# Editing a minibinder against Staphylococcus aureus thermonuclease

Target, thermonuclease: SQTDNGVNRSGSEDPTVYSATSTKKLHKEPATLIKAIDGDTVKLMYKGQPMTFRLLLVDTPETKHPKKGVEKYGPEASAFTKKMVENANKIEVEFDKGQRTDKYGRGLAYIYADGKMVNEALVRQGLAKVAYVYKPNNTHEQLLRKSEAQAKKEKLNIWSEDNADSGQ

Starting minibinder: MLFRGYSREEKENIVRAFSDVREDGPNPRIVRRLLKAFFSPEIVARIERRFGSAEELATKEGLRKFIEEVRR

This is the structural model for those sequences.
Amino acid sequence: SQTDNGVNRSGSEDPTVYSATSTKKLHKEPATLIKAIDGDTVKLMYKGQPMTFRLLLVDTPETKHPKKGVEKYGPEASAFTKKMVENANKIEVEFDKGQRTDKYGRGLAYIYADGKMVNEALVRQGLAKVAYVYKPNNTHEQLLRKSEAQAKKEKLNIWSEDNADSGQ
Amino acid sequence: MLFRGYSREEKENIVRAFSDVREDGPNPRIVRRLLKAFFSPEIVARIERRFGSAEELATKEGLRKFIEEVRR
Repeated sequence: SQTDNGVNRSGSEDPTVYSATSTKKLHKEPATLIKAIDGDTVKLMYKGQPMTFRLLLVDTPETKHPKKGVEKYGPEASAFTKKMVENANKIEVEFDKGQRTDKYGRGLAYIYADGKMVNEALVRQGLAKVAYVYKPNNTHEQLLRKSEAQAKKEKLNIWSEDNADSGQ
Repeated sequence: MLFRGYSREEKENIVRAFSDVREDGPNPRIVRRLLKAFFSPEIVARIERRFGSAEELATKEGLRKFIEEVRR
């Protein structure tokens, strides 16, 4: 295309790619739980392949970090995610518009348990912070920030201490 | 035998998934769902006749025996 400020770079931007991206809606795809690893990390069987998934746009306190050890609310976040995905009859993954895997080979997705987004549920309970927001993998950012604001207002878990929302 | 129609890659994926389930603490719901995800209903029925229901299979020993059979 020839049309805009991106014209200096537009030779690398295929119009078909932009059309597909601009009209493309996110899709939920089936997956099957293998195990919960941490609050923001689960292992699923996806299209016949065991694969570790990292929840997009959220950061839970760590329970298994080699250097950080166990952080406050890490066990609670881990237990919440585990309970939610283990009790679900249906697990789905929803990739965003950007890269689908990180450099460690983990799938980057919003994950749904019986139609409820685990990413959002963690944030809404004050068991995760909105984090790692990198365009174009940011489709649900505003939904998550709204849930985070409510968790802060209610002083849930991570937000129950005085300095929880300073610097945000 | 039971898994003769599966490629080496398919068998490796099955072993990896069920080994993770075994190590994490077997849960019959997870086992049942993984069986249905990996296998046709006919193969699931044969697995259950050989290794027991998902409740019986979802033990460390049950999954160990199952994984050994997949590896053959």

All structures and binding effects described here are computed predictions, and none is an experimental measurement.

## R33Q

Once R33Q is introduced, the binder is predicted to bind neither more tightly nor more weakly. R33, in the binder's second helix, rests against target N89 and hydrogen-bonds to its side chain and backbone. The shorter glutamine only grazes target T32, A88 and N89, while some contacts along the binder's first helix rearrange. The arginine's hydrogen bonds therefore seem dispensable. The starting design remains the current lead.

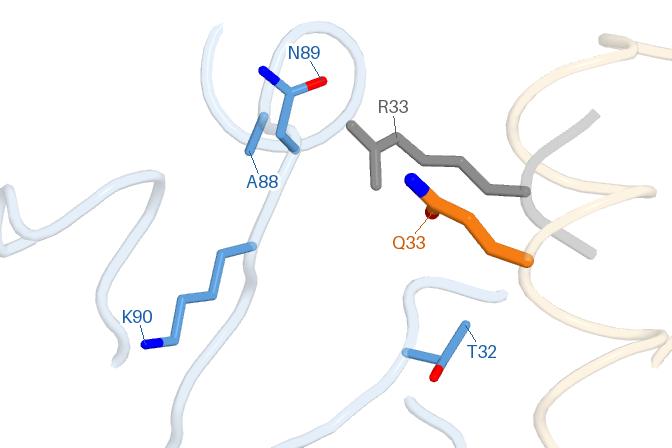
R33Q, with the old side chain in gray, the new one in orange, and target T32, A88, N89 and K90 in blue. Here and below, any dashes link polar atoms that lie close in one sampled model; some don't hold up in repeat predictions, and the text doesn't count them.

## M1G and G5R

Logged M1G and G5R. Predicted affinity for the target: improved. Both positions lie in the binder's opening loop, and neither keeps a contact with the target before or after. Elsewhere, binder R16 gains a hydrogen bond to the backbone of target P50, but also comes near the like charge of target K43. These contacts do not clearly explain the gain. The variant becomes the current lead, carrying both edits forward.

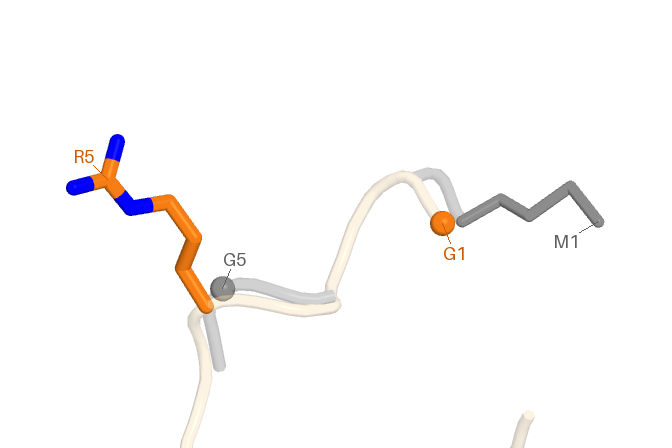
M1G and G5R, with no target residue near enough to be drawn.

## D24Q and I30L

Where D24Q and I30L are made, the binder's predicted affinity falls steeply. In the current lead, D24 on the first helix lies against target K35 and forms a salt bridge with target K82, though it is also near the acidic target E86. Binder I30, on the second helix, touches target L33. The variant cannot be placed reliably on the target, so its contacts are unknown. The lost charge, the altered branching or both may be responsible, and neither edit is kept.

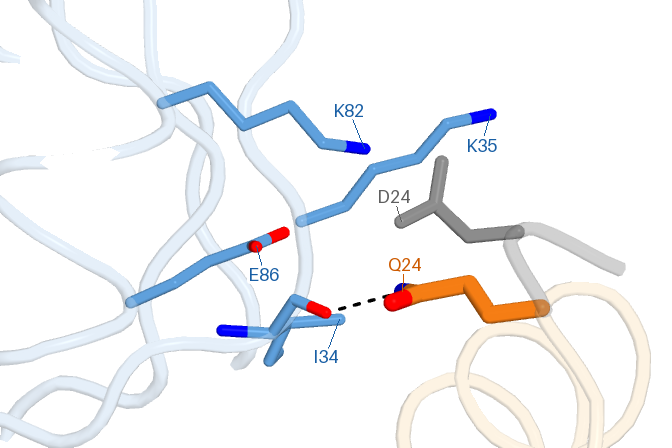
D24Q with target I34, K35, K82 and E86.

## R29H

Once R29H is introduced, modelled binding stays about as strong as before. In the current lead, R29 on the second helix only brushes target E86 and N87, and histidine makes no lasting contact in its place. With so light a contact, there is probably little to lose. The edit is not carried forward.

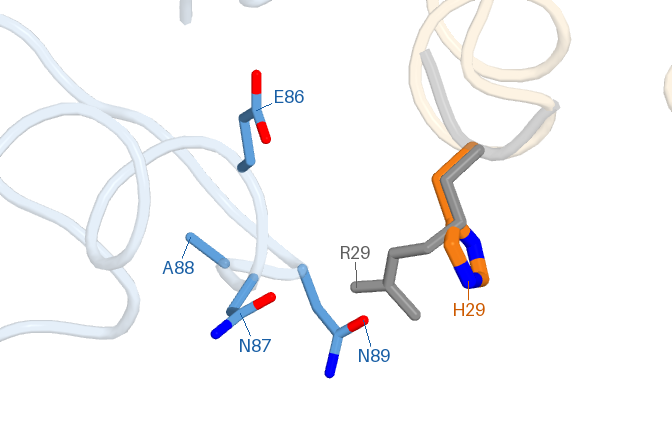
R29H with target E86, N87, A88 and N89.

## R16E

Logged R16E. Predicted affinity for the target: greatly improved. R16, on the binder's first helix, touches target P50 and hydrogen-bonds to its backbone, but holds a positive charge close to target K43. Glutamate gives up that hydrogen bond, lies against both target residues and forms a salt bridge with K43. No other contact changes, so replacing repulsion with attraction is the likely reason for the gain. This variant becomes the current lead.

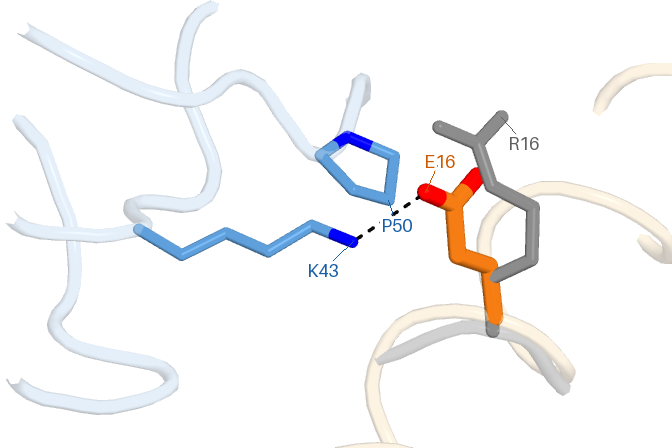
R16E with target K43 and P50.

## A17V and A37Y

Where A17V and A37Y are made, computed affinity drops. On the binder's first helix, A17 touches target I34, and valine extends that contact to target M45 and P50. On the second helix, A37 sits against target T32, whereas tyrosine reaches target M45 instead and hydrogen-bonds to the backbone of target G48. Binder V21 loses its contact with target I34, suggesting that the added bulk disturbs a close fit. Neither edit is kept.

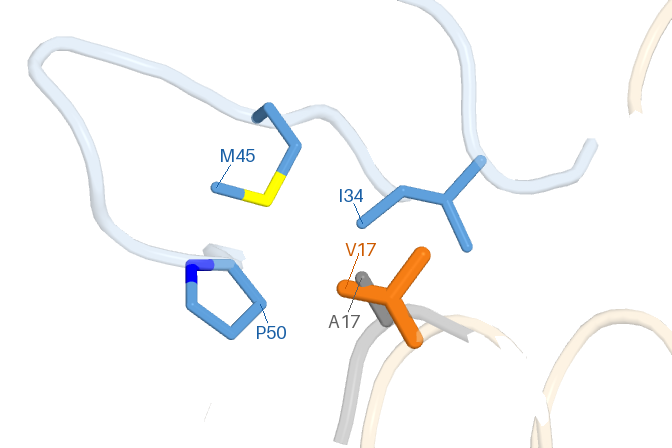
A17V with target I34, M45 and P50.

## E16Q and R29M

Once E16Q and R29M are introduced, the design becomes a slightly weaker binder in the prediction. Glutamine stays against target P50 but loses the salt bridge to target K43. In the current lead, R29 hydrogen-bonds to target N89 and the backbone of target N87, and methionine keeps no hold on either. The small combined cost suggests that much of the benefit of R16E comes from removing the arginine. The current lead stands.

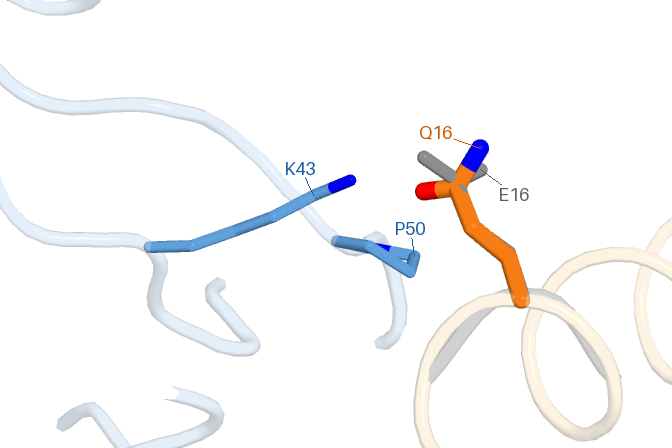
E16Q with target K43 and P50.

## A37M

Logged A37M. Modelled affinity for the target: worsened. Like tyrosine at this position, methionine trades the alanine's contact with target T32 for one with target M45. Binder A17 and I30 pick up contacts, but binder V21 and L34 both come away from target I34. Because this edit is made alone, it gives firmer grounds for inferring that a small side chain at binder position 37 helps the helices seat properly. The alanine stays.

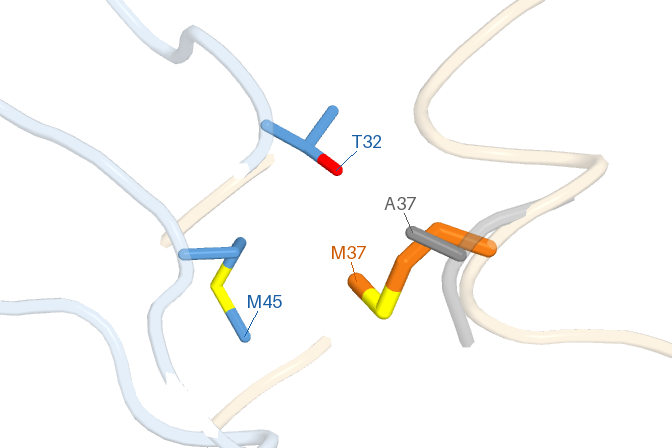
A37M with target T32 and M45.

## N13Y and R29K

Where N13Y and R29K are made, predicted affinity declines. N13, on the binder's first helix, lies over target Q49 and P50 and hydrogen-bonds to the backbone of target G48. Tyrosine keeps the packing but bonds to target Q49 instead, and binder E9 loses its own bond to that residue. Lysine at binder position 29 only skims target E86 and N87, so keeping the charge does not preserve the arginine's hydrogen bonds. Either edit could account for the decline, and both are dropped.

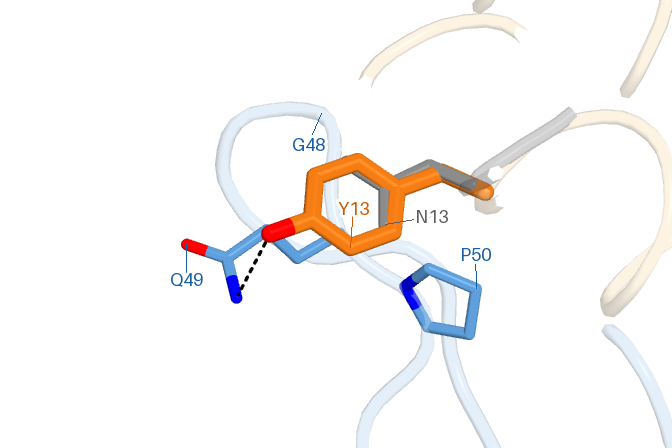
N13Y with target G48, Q49 and P50.

## L34Y

Once L34Y is introduced, the design is expected to be a far weaker binder. L34, on the binder's second helix, nestles against T32 and I34 on a target strand. No trustworthy bound arrangement emerges for the variant, leaving no new contacts to compare. A plausible reading is that this snug, largely nonpolar site cannot accommodate a rigid ring tipped with a hydroxyl. The current lead keeps its leucine.

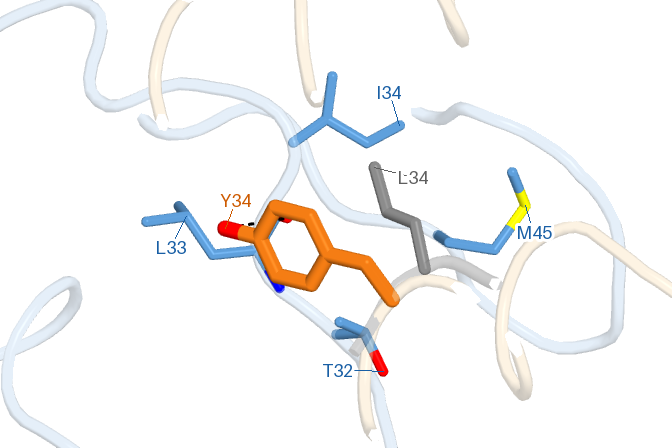
L34Y with target T32, L33, I34 and M45.

## E16Y and F38I

Logged E16Y and F38I. Computed affinity for the target: maintained. Tyrosine lies against target K43 and P50 as glutamate does, but without a salt bridge. On the binder's second helix, isoleucine takes over the phenylalanine's contact with target M45. This fits the idea that binder position 16 mainly needs to avoid a positive charge, although a gain from one edit could hide a loss from the other. The current lead is unchanged.

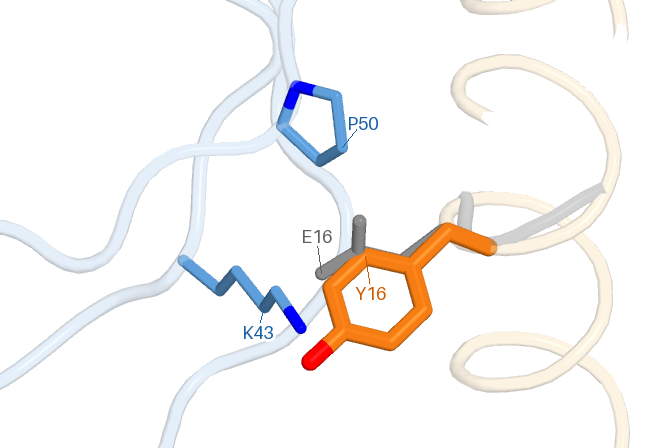
E16Y with target K43 and P50.

## A17V and R29H

Where A17V and R29H are made, modelled affinity falls. Valine keeps the alanine's contact with target I34 and adds target P50, while histidine forfeits the arginine's hydrogen bonds to target N87 and N89. As in the earlier variant containing A17V, binder V21 parts from target I34, which hints at crowding. R29H alone makes little difference in an earlier background, but R29 is hardly engaged there, so valine cannot be singled out. Neither edit is kept.

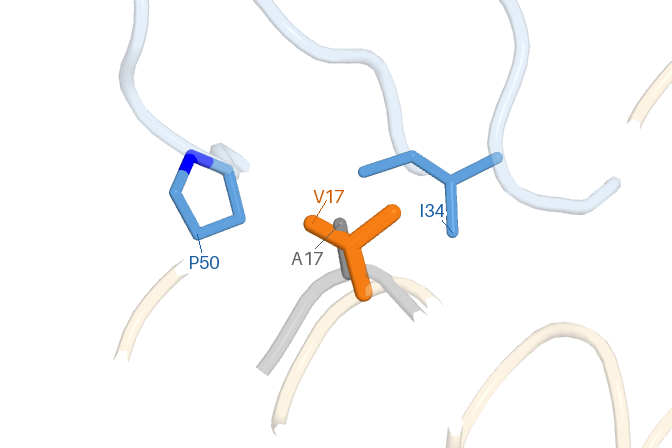
A17V with target I34 and P50.

## R32P and R49A

Once R32P and R49A are introduced, predicted binding becomes much weaker. These positions sit in the binder's second and third helices, and neither engages the target before or after. Even so, binder E9 loses its hydrogen bond to target Q49, and binder N13 loses its bond to target G48. Proline lacks the backbone hydrogen that a helix relies on, so it may distort a helix that carries much of the interface, though R49A could also contribute. The current lead stands.

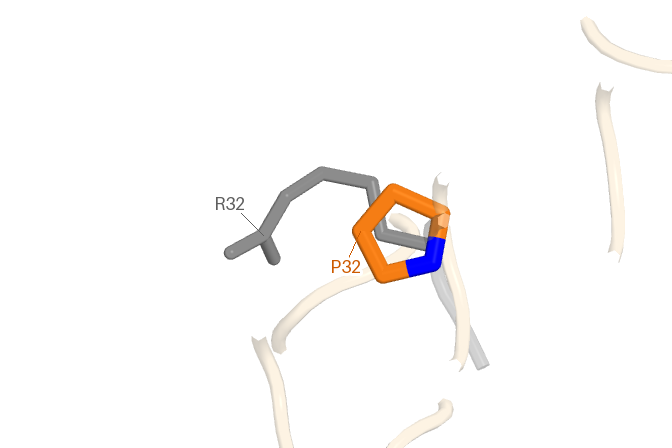
R32P, with no target residue close enough to appear.

## E9N and D24E

Logged E9N and D24E. Predicted affinity for the target: about the same. Both edits are on the binder's first helix. Asparagine loses the glutamate's hydrogen bond to target Q49 and only just reaches that residue. Binder E24 preserves the contact with target K35 and the salt bridge with target K82, and is no longer close to target E86. Either both changes are minor or their effects cancel. Neither is carried forward.

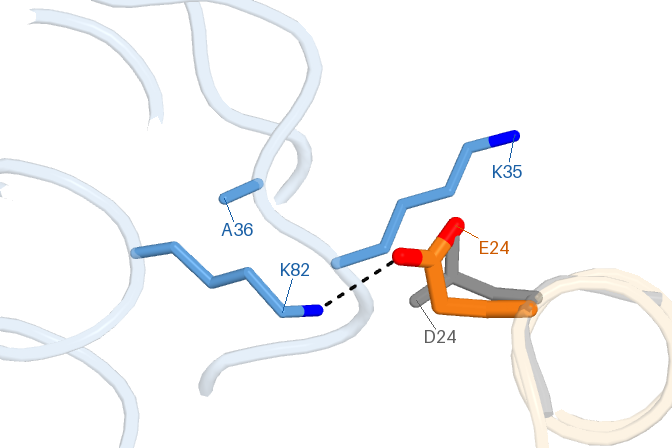
D24E with target K35, A36 and K82.

## I30Q and R33S

Where I30Q and R33S are made, computed affinity drops sharply. Glutamine replaces the isoleucine's nonpolar contact at target L33 with hydrogen bonds to the backbone of target L33 and I34. Serine gives up the arginine's hold on target N89 and merely grazes target T32. Binder L34 also leaves target I34, and binder A37 leaves target T32. Since R33Q is tolerated, the polar residue at binder position 30 is the likelier cause, but no variant isolates it. Both edits are dropped.

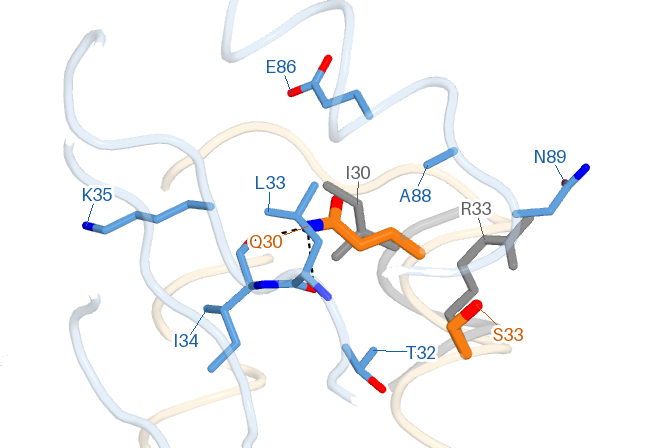
I30Q and R33S with nearby target residues, including T32, L33, I34 and N89.

## R33N and F38L

Once R33N and F38L are introduced, the design is predicted to become a tighter binder. Asparagine lets go of target N89 and sits lightly by target T32 and A88, while leucine keeps the contact with target M45. Binder R29 gains hydrogen bonds to the backbone of target E86 and A88. A shorter neighbor may give that arginine room to settle, or leucine may fit the methionine better than phenylalanine does. The variant becomes the current lead with both edits.

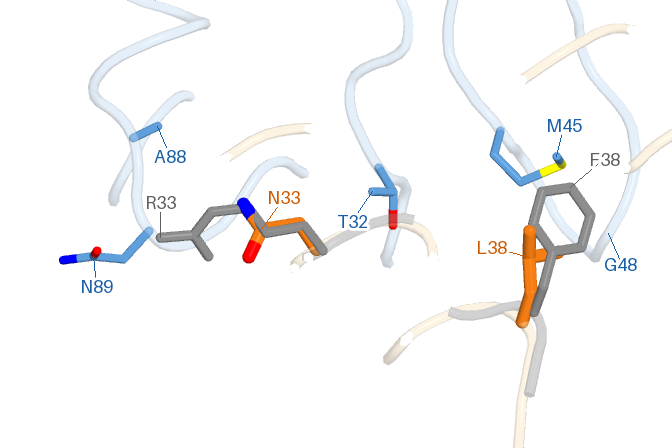
R33N and F38L with target T32, M45, G48, A88 and N89.

## N33Q and L38F

Logged N33Q and L38F. Modelled affinity for the target: worsened. Glutamine turns the asparagine's faint contact with target A88 into a backbone hydrogen bond, and the restored phenylalanine meets target M45 just as leucine does. Binder R29 also gains a contact with target N87. The contacts do not explain the loss, and they show that an added hydrogen bond need not mean a better design. The current lead keeps N33 and L38.

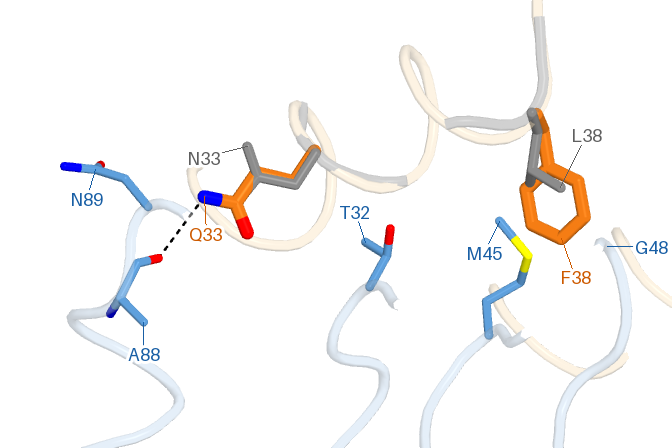
N33Q and L38F with target T32, M45, G48, A88 and N89.

## R22L and L38F

Where R22L and L38F are made, predicted affinity slips a little. Binder position 22, on the first helix, has no persistent target contact with either side chain, and binder position 38 again touches target M45. Both variants that restore phenylalanine lose ground, which suggests a preference for leucine, although each carries another edit. The current lead is retained.

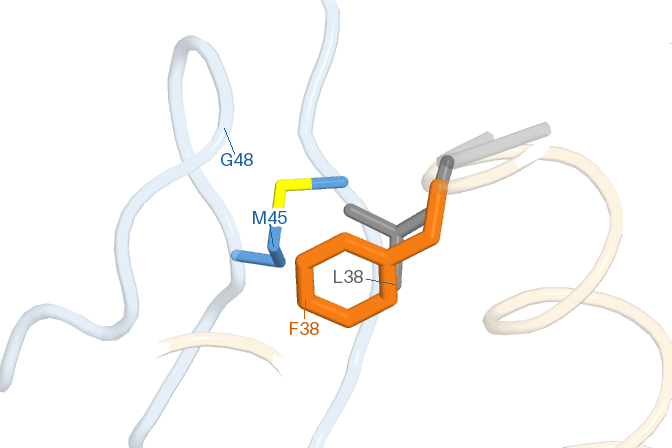
L38F with target M45 and G48.

## M1G, G5R, R16E, R33N and F38L together

The best design overall carries these five edits. It is predicted to bind far better than the starting design, and its interface is modelled with confidence.

Final sequence: GLFRRYSREEKENIVEAFSDVREDGPNPRIVRNLLKALFSPEIVARIERRFGSAEELATKEGLRKFIEEVRR

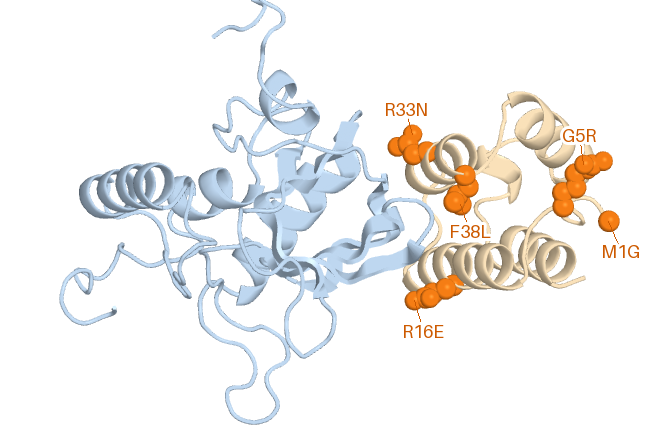
The final complex, with the target in pale blue, the binder in pale orange and the side chains that differ from the start as orange spheres.

## What this target wants from a binder

The predictions favor two helices fitted closely over target T32, L33, I34 and M45. Binder A17, V21, I30, L34, A37 and L38 supply that nonpolar surface. Alanine appears to suit binder positions 17 and 37, and medium-sized aliphatic side chains suit the rest. The evidence is most direct for binder L34 and A37, each of which is edited alone.

Beside this patch, the target's lysines favor acidic partners. Binder E16 pairs with target K43, although a neutral residue there seems tolerable. Binder D20, which is never edited, forms salt bridges with target K35 and K43, and either aspartate or glutamate appears to serve at binder position 24, against target K35.

At the polar edges, binder N13 hydrogen-bonds to the backbone of target G48, and binder R29 bonds along target E86 to N89. The bonds made by binder E9 and the original R33 look dispensable, and the pairing of N33 with L38 is favored.

The predictions argue against a positive charge at binder position 16, tyrosine at 34 and bulk at 37. Less certainly, because the edits come in pairs, they also disfavor larger side chains at 13 and 17, loss of the acid at 24, a polar residue at 30 and proline within the second helix.